A proline flanked by a serine and a leucine marks one loop of this target, a YceI-like domain-containing protein from Actinomycetes. Nearby lie a run of three glycines and several strands bearing hydrophobic side chains. The binder is a nanobody, numbered sequentially along its chain rather than by an antibody scheme.

Target sequence: MNVDGTWQLTMLTGGGEETVELVLRSAGETLNGTFDGRPISEGELRGAEVTFTASITSPLKAKIKCAAALDGDAMRGEAKAIFLTVPFTATRMPTPGNPS

Starting nanobody: QVQLQESGGGLVQAGGSLRLSCAASGTIFAFAKPGWYRQAPGKERELVASIDFNGRTNYADSVKGRFTISRDNAKNTVYLQMNSLKPEDTAVYYCAVEGYGLFNPSAPKLYWGQGTQVTVSS

Predicted structure:
């Protein structure tokens, strides 16, 4: 299962439906990349299970723990903070100049 | 979609108490700024109480000292404890949430509940 690439991650927040860019690159069971342009941490890939920690800065600074199941060009998962769990979906963005 | 469900309204004698609850769904409540508004017949909707991210409260002068707003972020719920009720408090009470985006700059969105009737008899 290939997790590498650029993903469009969508979740319903207090500001409505929001979409951000998630870039993932695996090295063995380790995941690196960016979430909304900021580096992720503690990224892991175990089978189809994708986990990582992302940072947000608005309206409050917080770290959110994300866990998702990879299914082809899609992911479905949850982002968790201290008192809150928010579901999300992500879809792989097409590579420029290469139709999917 | 953010959905708000109020409960706890009803009929009460003057001097009595009611506790309103508002459960939010489909949102990151910890990043929201909830409040209570009320509207009596023929009048404009007015802010009754609000509570910010840090728990700082704001009250209309007419309810100060009698009403208390609080929030439970673990339950995505905001409460309005209404004590020493007066006939003038009779209105439909609306839960409202100022919801803020997490990833992109955006203006807050204002979400409204369906309202719950509070009637205070003399």
């Amino acid at each position: 299962m290939n997790v590498d690439g650029t993903w469009q991650l969508t979740m319903l927040t207090g500001g409505g439906e929001e979409t951000v860019e998630l870039v993932l690159r695996s090295a063995g069971e380790t995941l690196n990349g960016t979430f909304d342009g900021r580096p992720i941490s503690e990224g892991e890939l175990r089978g189809a299970e994708v986990t990582f920690t992302a940072s947000i800065t608005s309206p409050l600074k917080a770290k959110i723990k994300c866990a998702a199941a990879l299914d082809g060009d899609a992911m479905r998962g949850e982002a968790k903070a201290i008192f809150l769990t928010v579901p999300f979906t992500a879809t792989r963005m097409p590579t420029p100049g290469n139709p999917s | 979609q953010v959905q708000l469900q109020e409960s706890g309204g009803g009929l009460v004698q003057a001097g009595g108490s009611l506790r309103l609850s508002c459960a939010a769904s489909g949102t990151i409540f910890a990043f929201a700024k909830p409040g209570w508004y009320r509207q009596a017949p023929g009048k404009e909707r007015e802010l009754v109480a609000s509570i910010d991210f840090n728990g700082r409260t704001n009250y209309a002068d007419s309810v100060k000292g009698r009403f208390t707003i609080s929030r439970d972020n673990a339950k995505n719920t905001v409460y309005l404890q209404m004590n020493s009720l007066k006939p003038e408090d009779t209105a439909v009470y609306y839960c409202a949430v100022e919801g803020y985006g997490l990833f992109n700059p955006s203006a807050p969105k204002l979400y409204w509940g369906q309202g719950t009737q509070v009637t205070v008899s003399s």

Every structure here is computed, and each mutation's effect is inferred from those models rather than measured. Mutations are always in the binder, and each design builds on the current lead, which at first is the starting nanobody.

True or false: the F53L, F103L variant is predicted to outperform the current lead in binding the target.

False, it is predicted to underperform. In the lead, binder Phe53 in CDR2 rests on target Pro59 and Leu60, while Phe103 in CDR3 lies against target Met11, Glu18, Val20, Phe35 and Ile56. Shrinking both rings may cost hydrophobic contact, but the variant's pose is too uncertain to show it.

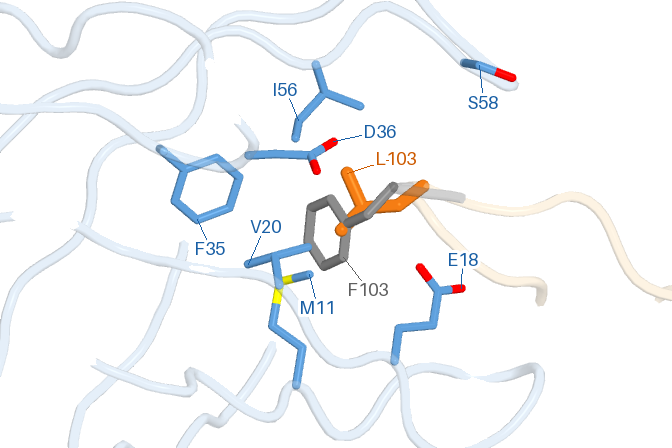
F103L near target Met11, Val20, Phe35 and Ile56, with the old side chain gray, the new one orange and target residues blue. Throughout, dashed lines are the polar contacts of just the one model drawn; the description keeps to bonds found in a majority of the models.

Is predicted binding preserved, improved, or reduced following T27L and Y111F?

Reduced. Binder Thr27 in CDR1 and Tyr111 in CDR3 both hydrogen-bond to the backbone of target Gly14. Each replacement lacks a hydroxyl, which plausibly explains the loss, though no reliable pose emerges.

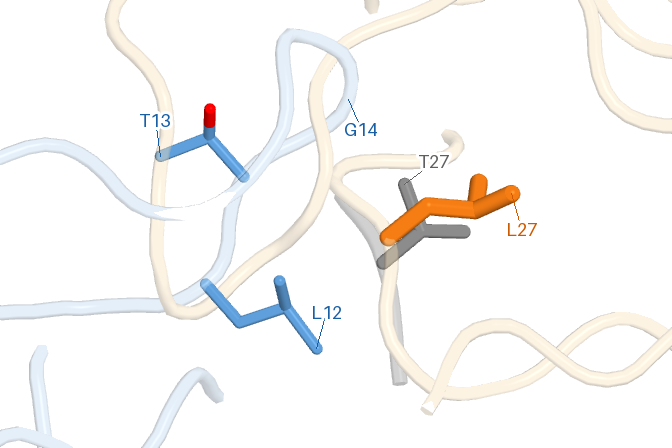
T27L laid onto the earlier pose, beside target Leu12, Thr13 and Gly14.

After I28V and R56N, is the binder expected to hold the target more or less avidly?

Apparently neither; predicted binding looks about the same, and the lead stays. Binder Ile28 in CDR1 touches target Thr13, Leu84 and Val86, and valine keeps its branched, nonpolar character. Binder Arg56 in CDR2 has no lasting contact to lose. The variant's placement is uncertain.

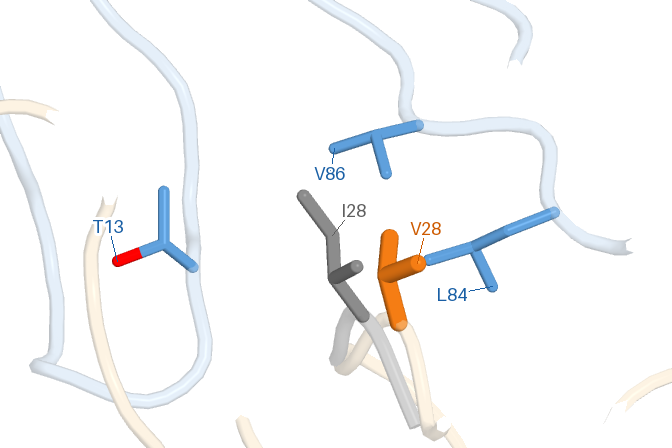
I28V laid onto the earlier pose, near target Thr13, Leu84 and Val86.

Could you tell me whether the N58K, G99A, S106D, L110E variant loses or gains predicted affinity?

It loses predicted affinity. Binder Gly99 in CDR3 only grazes target Gly14 and Gly15, and the other three positions have no regular target contact. The added charges might disturb the binder's loops, but with no dependable pose, the contacts do not explain the result.

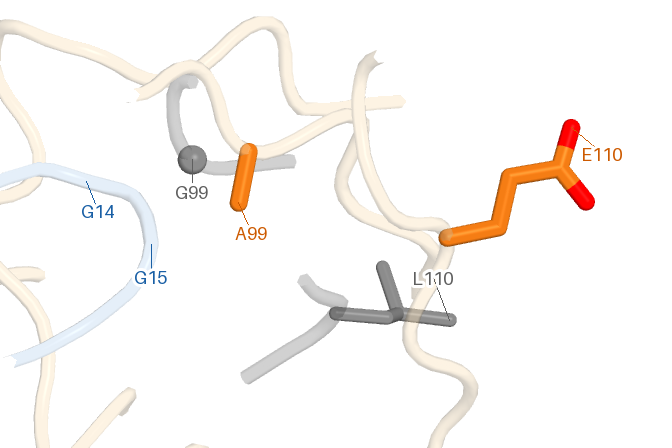
G99A and L110E, with target Gly14 and Gly15.

Compare the I28W, L102I, F103L, P108K variant with the current lead: which is predicted to bind more tightly?

The variant, so all four mutations carry forward. Binder Trp28 lies on target Thr13 and Gly14, giving up isoleucine's contacts with Leu84 and Val86. Binder Ile102 keeps target Thr13 and Ile56 and adds Met11, while Leu103 keeps the ring's partners except Ile56. Both retain backbone hydrogen bonds to target Glu18. Binder Lys108 brushes target Gly15, where proline had no steady contact.

Elsewhere, binder Thr27 loses its bond to target Gly14, and binder Tyr100 leaves target Pro59. A broad ring may suit the exposed glycine backbone, but no single mutation can be credited.

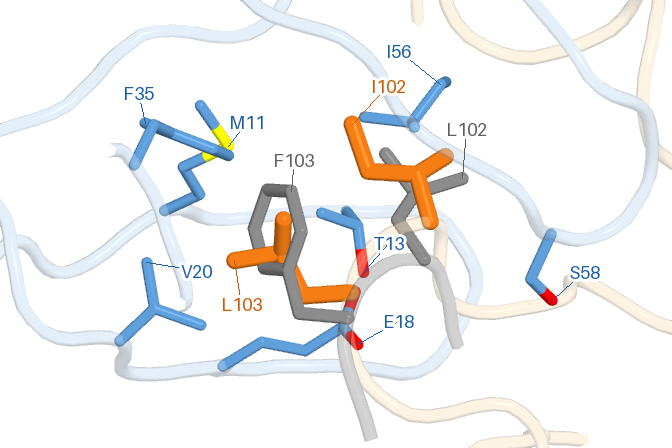
F103L and L102I among target Met11, Thr13, Glu18, Val20, Phe35 and Ile56.

True or false: the G99S, G101H variant is expected to outperform the current lead.

False, it is expected to do far worse. In the lead's CDR3, Gly99 skims target Gly14 and Gly15, and the backbone of Gly101 hydrogen-bonds to target Ser58. The variant cannot be placed with confidence. Histidine may crowd this close approach or restrict a bend that glycine allows.

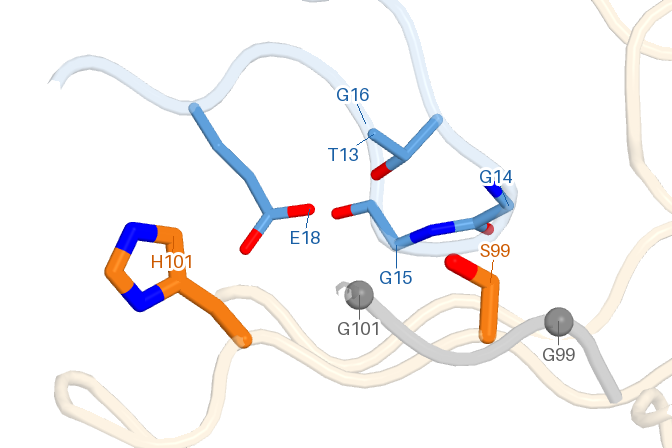
G101H and G99S laid onto the earlier pose, near target Thr13, Gly14, Gly15 and Glu18.

Is modelled binding preserved, improved, or reduced following W28V and I102L?

Reduced. Binder Val28 keeps target Thr13 but trades Gly14 for Leu84. Binder Leu102 keeps isoleucine's contacts and also reaches target Leu84. Binder Thr27 gains a bond to the backbone of target Leu12, while framework Asn73 loses target Phe83. Since position 102 gives up no partners, the missing tryptophan ring is a reasonable suspect, though it is not isolated.

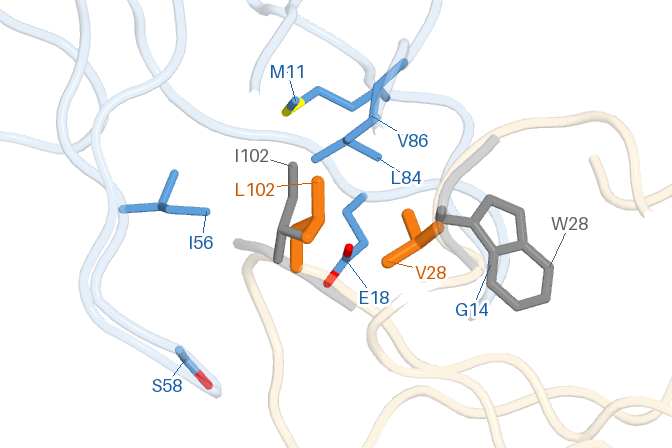
I102L and W28V, with target Met11, Gly14, Ile56 and Leu84.

After W28G and Y100F, is the binder predicted to hold the target more or less avidly?

Much less avidly, it seems, and without a settled pose. Glycine removes the binder ring that covers target Thr13 and Gly14. Binder Tyr100 bonds to target Gly15 backbone to backbone, which phenylalanine could also do, so suspicion again leans toward position 28.

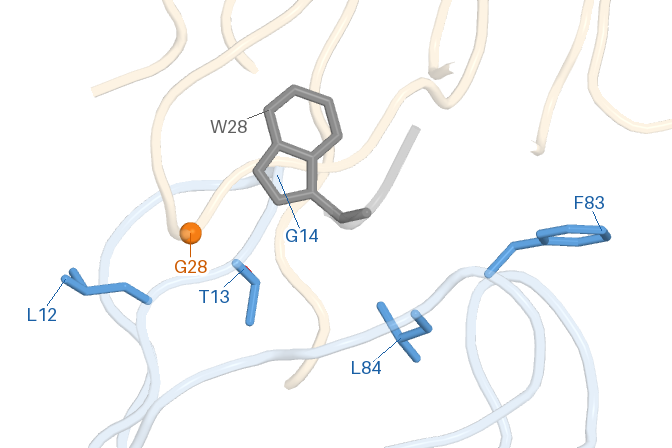
W28G laid onto the earlier pose, near target Thr13, Gly14 and Leu84.

Would you tell me whether the T27N, G99H, G101F, Y111W variant loses or gains predicted affinity?

It loses a great deal of predicted affinity. In the lead, binder Thr27 now hydrogen-bonds to the backbone of target Thr85, and binder Tyr111 both bonds to and rests on target Gly14. The variant alters both and puts rings in place of two CDR3 glycines close to the target. Crowding is plausible, but there is no trustworthy pose to confirm it.

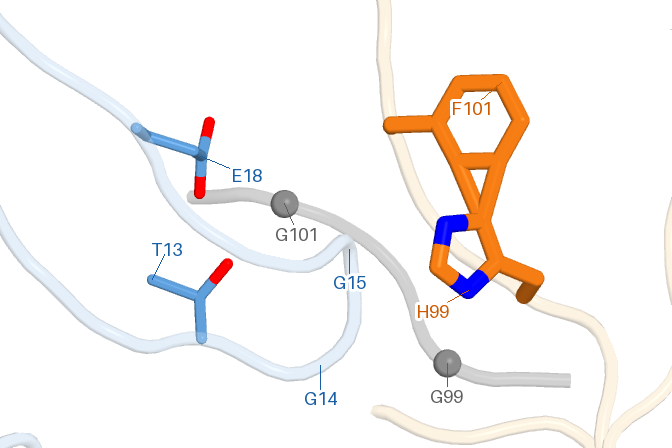
G101F and G99H laid onto the earlier pose, near target Thr13, Gly14, Gly15 and Glu18.

Compare the G99A, A107V variant with the current lead: which is expected to bind more tightly?

The variant, and it becomes the lead. Binder Ala99 settles against target Gly14, which glycine only grazed. In the same loop, Val107 lies on target Gly16 and Glu18, where alanine touched Gly15. Binder Tyr100 regains target Pro59 but loses its Gly15 bond, Leu103 reaches target Ile56, and Trp28 leaves target Thr13.

Small nonpolar additions may fill gaps along the glycine run. G99A also appeared in a weaker design, so its companions seem to matter.

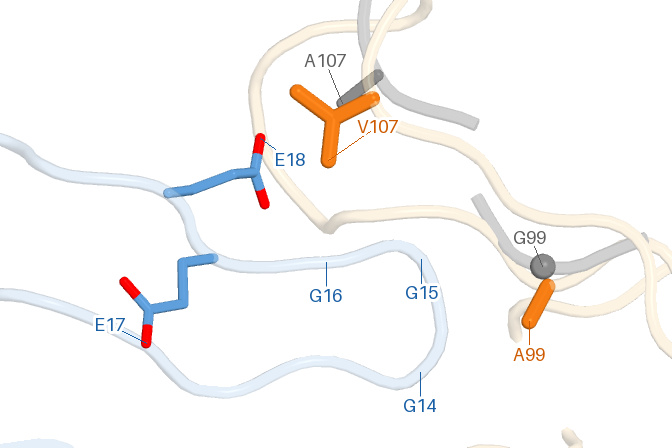
A107V and G99A beside target Gly14, Gly15, Gly16 and Glu18.

True or false: the F31L, L103E variant is predicted to outperform the current lead.

False, it is predicted to fall far behind, with no clear pose. Binder Phe31 in CDR1 spans target Ile56, Pro59, Leu60 and Leu84, and leucine offers less surface. Glutamate at binder position 103 would bring a charge among target Met11, Val20, Phe35 and Ile56, next to the like-charged Glu18. Either mutation could be costly.

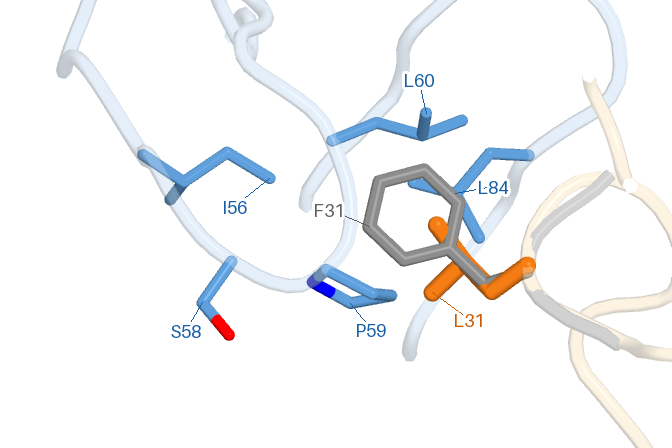
F31L laid onto the earlier pose, near target Ile56, Pro59, Leu60 and Leu84.

Is computed binding preserved, improved, or reduced following G101N and I102Q?

Sharply reduced. Binder Gly101 passes close to target Thr13, Gly15, Glu18, Ser58 and Pro59, suggesting little room for a side chain. Glutamine would put a polar amide where binder Ile102 meets target Met11, Thr13 and Ile56. Both explanations are tentative, since the variant has no reliable placement.

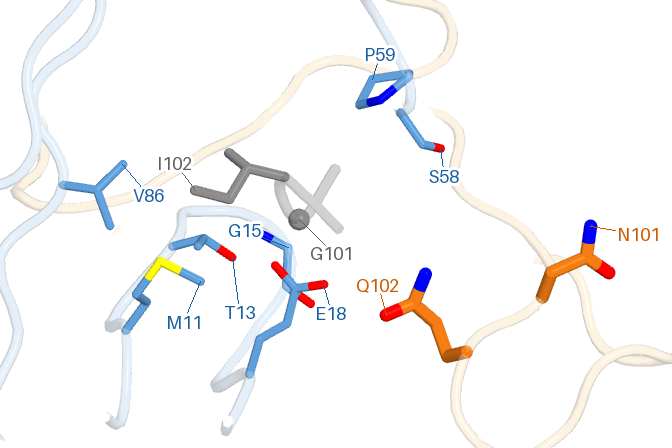
I102Q and G101N laid onto the earlier pose, near target Met11, Thr13, Glu18 and Ser58.

After I102M and N104D, is the binder expected to hold the target more or less avidly?

Far less avidly, it seems. Binder Met102 keeps isoleucine's partners and extends to target Ile64 and Val86, and binder Asp104 keeps asparagine's backbone bond to target Glu18. The contacts alone do not explain the drop. Aspartate may be repelled by that glutamate, or flexible methionine may fit less well despite its reach.

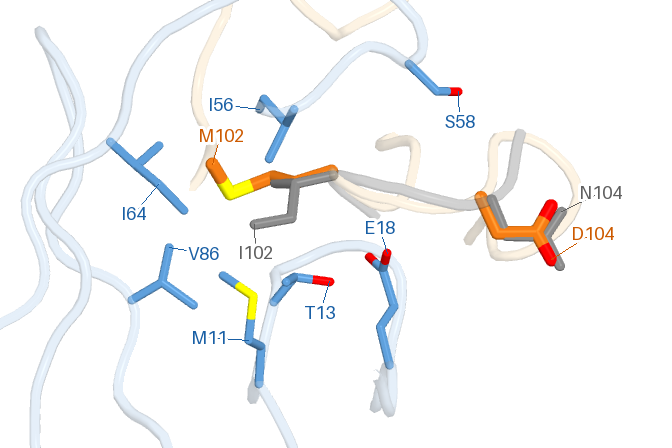
I102M and N104D, with target Met11, Glu18, Ile56, Ile64 and Val86.

I'd be grateful to know whether the F31W, N104K variant loses or gains predicted affinity.

It gains predicted affinity, and both mutations are kept. Binder Trp31 retains target Ile56, Pro59, Leu60 and Leu84 and adds Ala62. Binder Lys104 keeps the backbone bond to target Glu18. Meanwhile, binder Ile102 trades target Thr13 for Leu84, and Leu103 loses target Ile56.

The larger ring may cover the hydrophobic patch better, and a positive charge may suit the acidic neighbor, although no salt bridge appears. Their contributions cannot be separated.

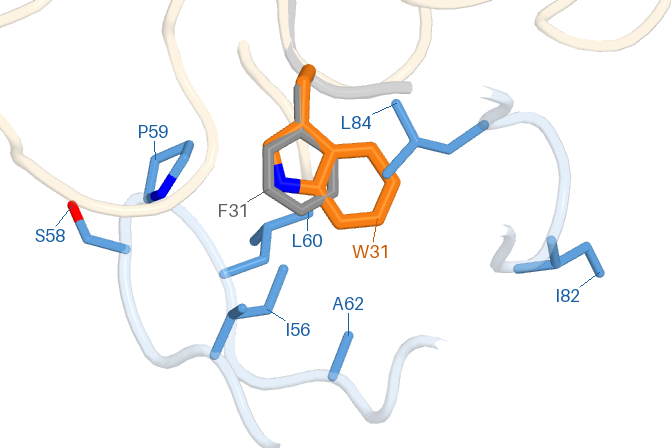
F31W against target Ile56, Pro59, Leu60, Ala62 and Leu84.

Compare the V107K, K109N variant with the current lead: which is predicted to bind more tightly?

The current lead. Binder Lys107 keeps valine's contacts with target Gly16 and Glu18 and adds Gly15. Binder Asn109 touches target Gly15 as lysine did, and also bonds to its backbone. Binder Ala30 gains target Phe83 and Tyr100 recovers its Gly15 bond, while Ile102 loses target Leu84. These mostly added contacts leave the decline unexplained.

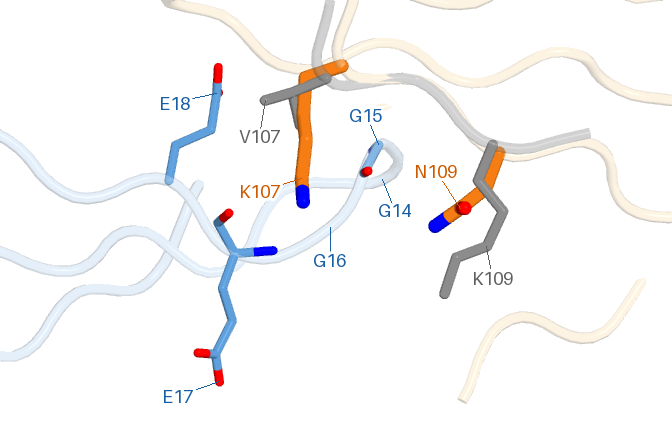
V107K and K109N beside target Gly15, Gly16 and Glu18.

True or false: the F53L, V107Q variant is expected to outperform the current lead.

False, it is expected to underperform. Binder Leu53 touches target Pro59 and Leu60, as phenylalanine did. Binder Gln107 keeps target Glu18 but shifts from Gly16 to Gly15, bonding to its backbone. Binder Tyr100, Ile102 and Pro105 gain contacts with target Gly15, Thr13 and Ser58, respectively. Again, added contacts do not account for the result; a compact nonpolar residue may suit position 107 better than a long polar one.

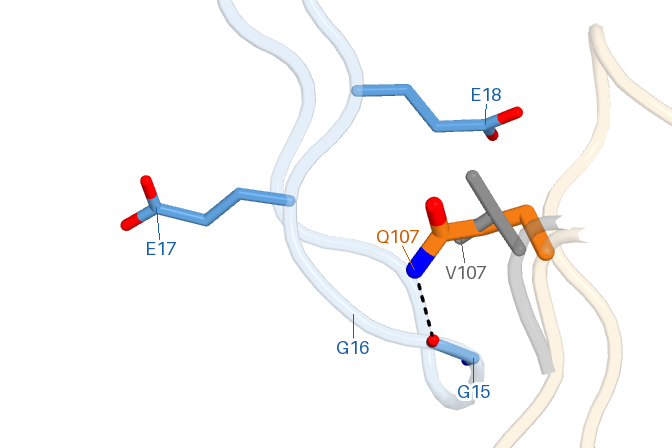
V107Q beside target Gly15, Gly16 and Glu18.

Is predicted binding preserved, improved, or reduced following A30T and Y111E?

Greatly reduced, and the pose becomes uncertain. Binder Ala30 in CDR1 lightly touches target Leu60 and Phe83, where threonine would add bulk and polarity. Glutamate removes the ring and hydroxyl with which binder Tyr111 reaches the backbone of target Gly14. Losing that bond could matter, though neither mutation is tested alone.

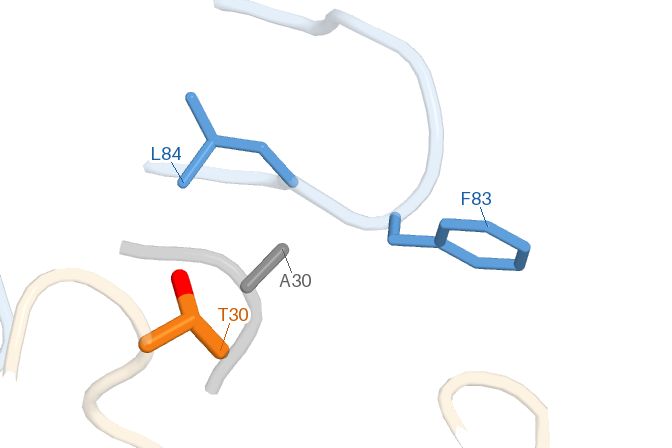
A30T laid onto the earlier pose, near target Phe83 and Leu84.

After T27I and P105G, is the binder predicted to hold the target more or less avidly?

Much less avidly, it seems. Binder Ile27 loses threonine's hydrogen bonds to the backbone of target Thr85 and merely brushes target Gly14. Binder Gly105 gains a backbone bond to target Ser58, which proline only grazed. Binder Trp28 slips from target Gly14 to Leu84, and Ile102 leaves target Ile56. CDR1 may have lost an anchor, and CDR3 some of proline's rigidity.

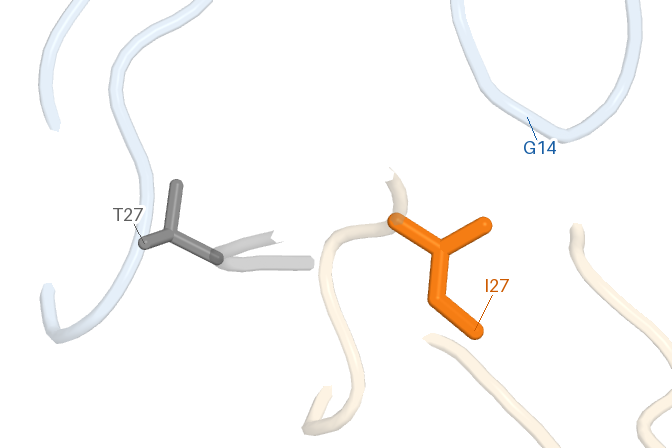
T27I beside target Gly14, with the old binder laid onto the new pose.

Could you say whether the F53L, E98L variant loses or gains predicted affinity?

It gains predicted affinity and takes the lead. Binder Leu53 keeps target Pro59 and Leu60, and position 98 in CDR3 has no steady target contact before or after. Binder Trp31 now rests on target Ser58 and bonds to its backbone, and binder Ala30 gains target Phe83. Binder Ile102 loses target Leu84, and Leu103 stops packing against target Glu18.

F53L also occurs in two weaker designs, so E98L may help indirectly, perhaps by shaping CDR3 or removing a negative charge. That remains an inference.

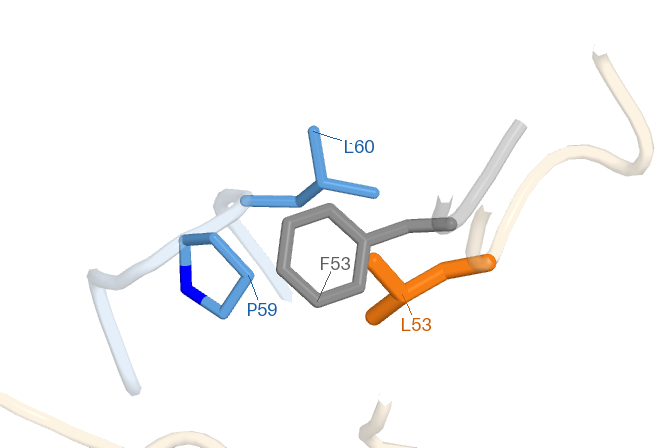
F53L beside target Pro59 and Leu60.

The F53L, E98L design is the best overall, with a confidently modelled interface and far better predicted binding than the start. It carries I28W, F31W, F53L, E98L, G99A, L102I, F103L, N104K, A107V and P108K.

Final nanobody: QVQLQESGGGLVQAGGSLRLSCAASGTWFAWAKPGWYRQAPGKERELVASIDLNGRTNYADSVKGRFTISRDNAKNTVYLQMNSLKPEDTAVYYCAVLAYGILKPSVKKLYWGQGTQVTVSS

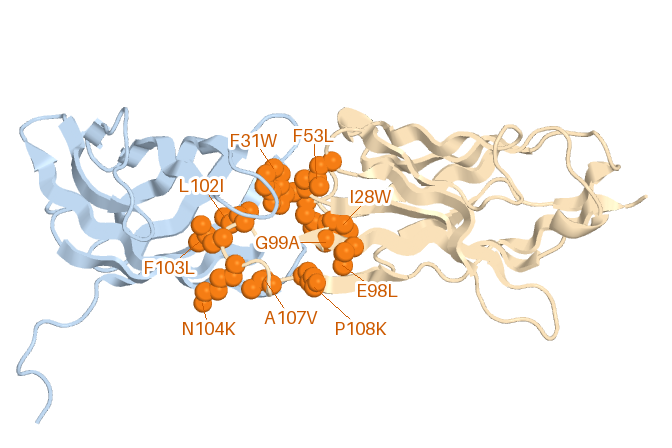
The final complex, with the target pale blue, the binder pale orange and side chains that differ from the start as orange spheres.

What, then, does this target want from a binder?

The predictions favor hydrophobic cover held in place by backbone hydrogen bonds. Binder Trp31 covers the patch around target Ile56, Pro59, Leu60 and Leu84, with leucine sufficient at neighboring position 53. Binder Ile102 and Leu103 supply branched nonpolar side chains for target Met11, Ile56, Val20 and Phe35, while the backbone of binder residues 102 to 104 bonds to target Glu18. Along the target's glycine run, the favored binder residues are a broad Trp28, compact Ala99 and Val107, and Tyr111 with its hydroxyl. Binder Thr27 ties CDR1 to target Thr85, and Lys104 and Leu98 accompany predicted gains.

The predictions disfavor replacing binder Gly101, Thr27 or Tyr111, adding rings at 99, shrinking Trp28, putting polar side chains at 102 or 103, placing acids near target Glu18, and using long polar residues at 107. Because every design changes several positions, these preferences come from combinations, and extra contacts alone are no guarantee of better predicted binding.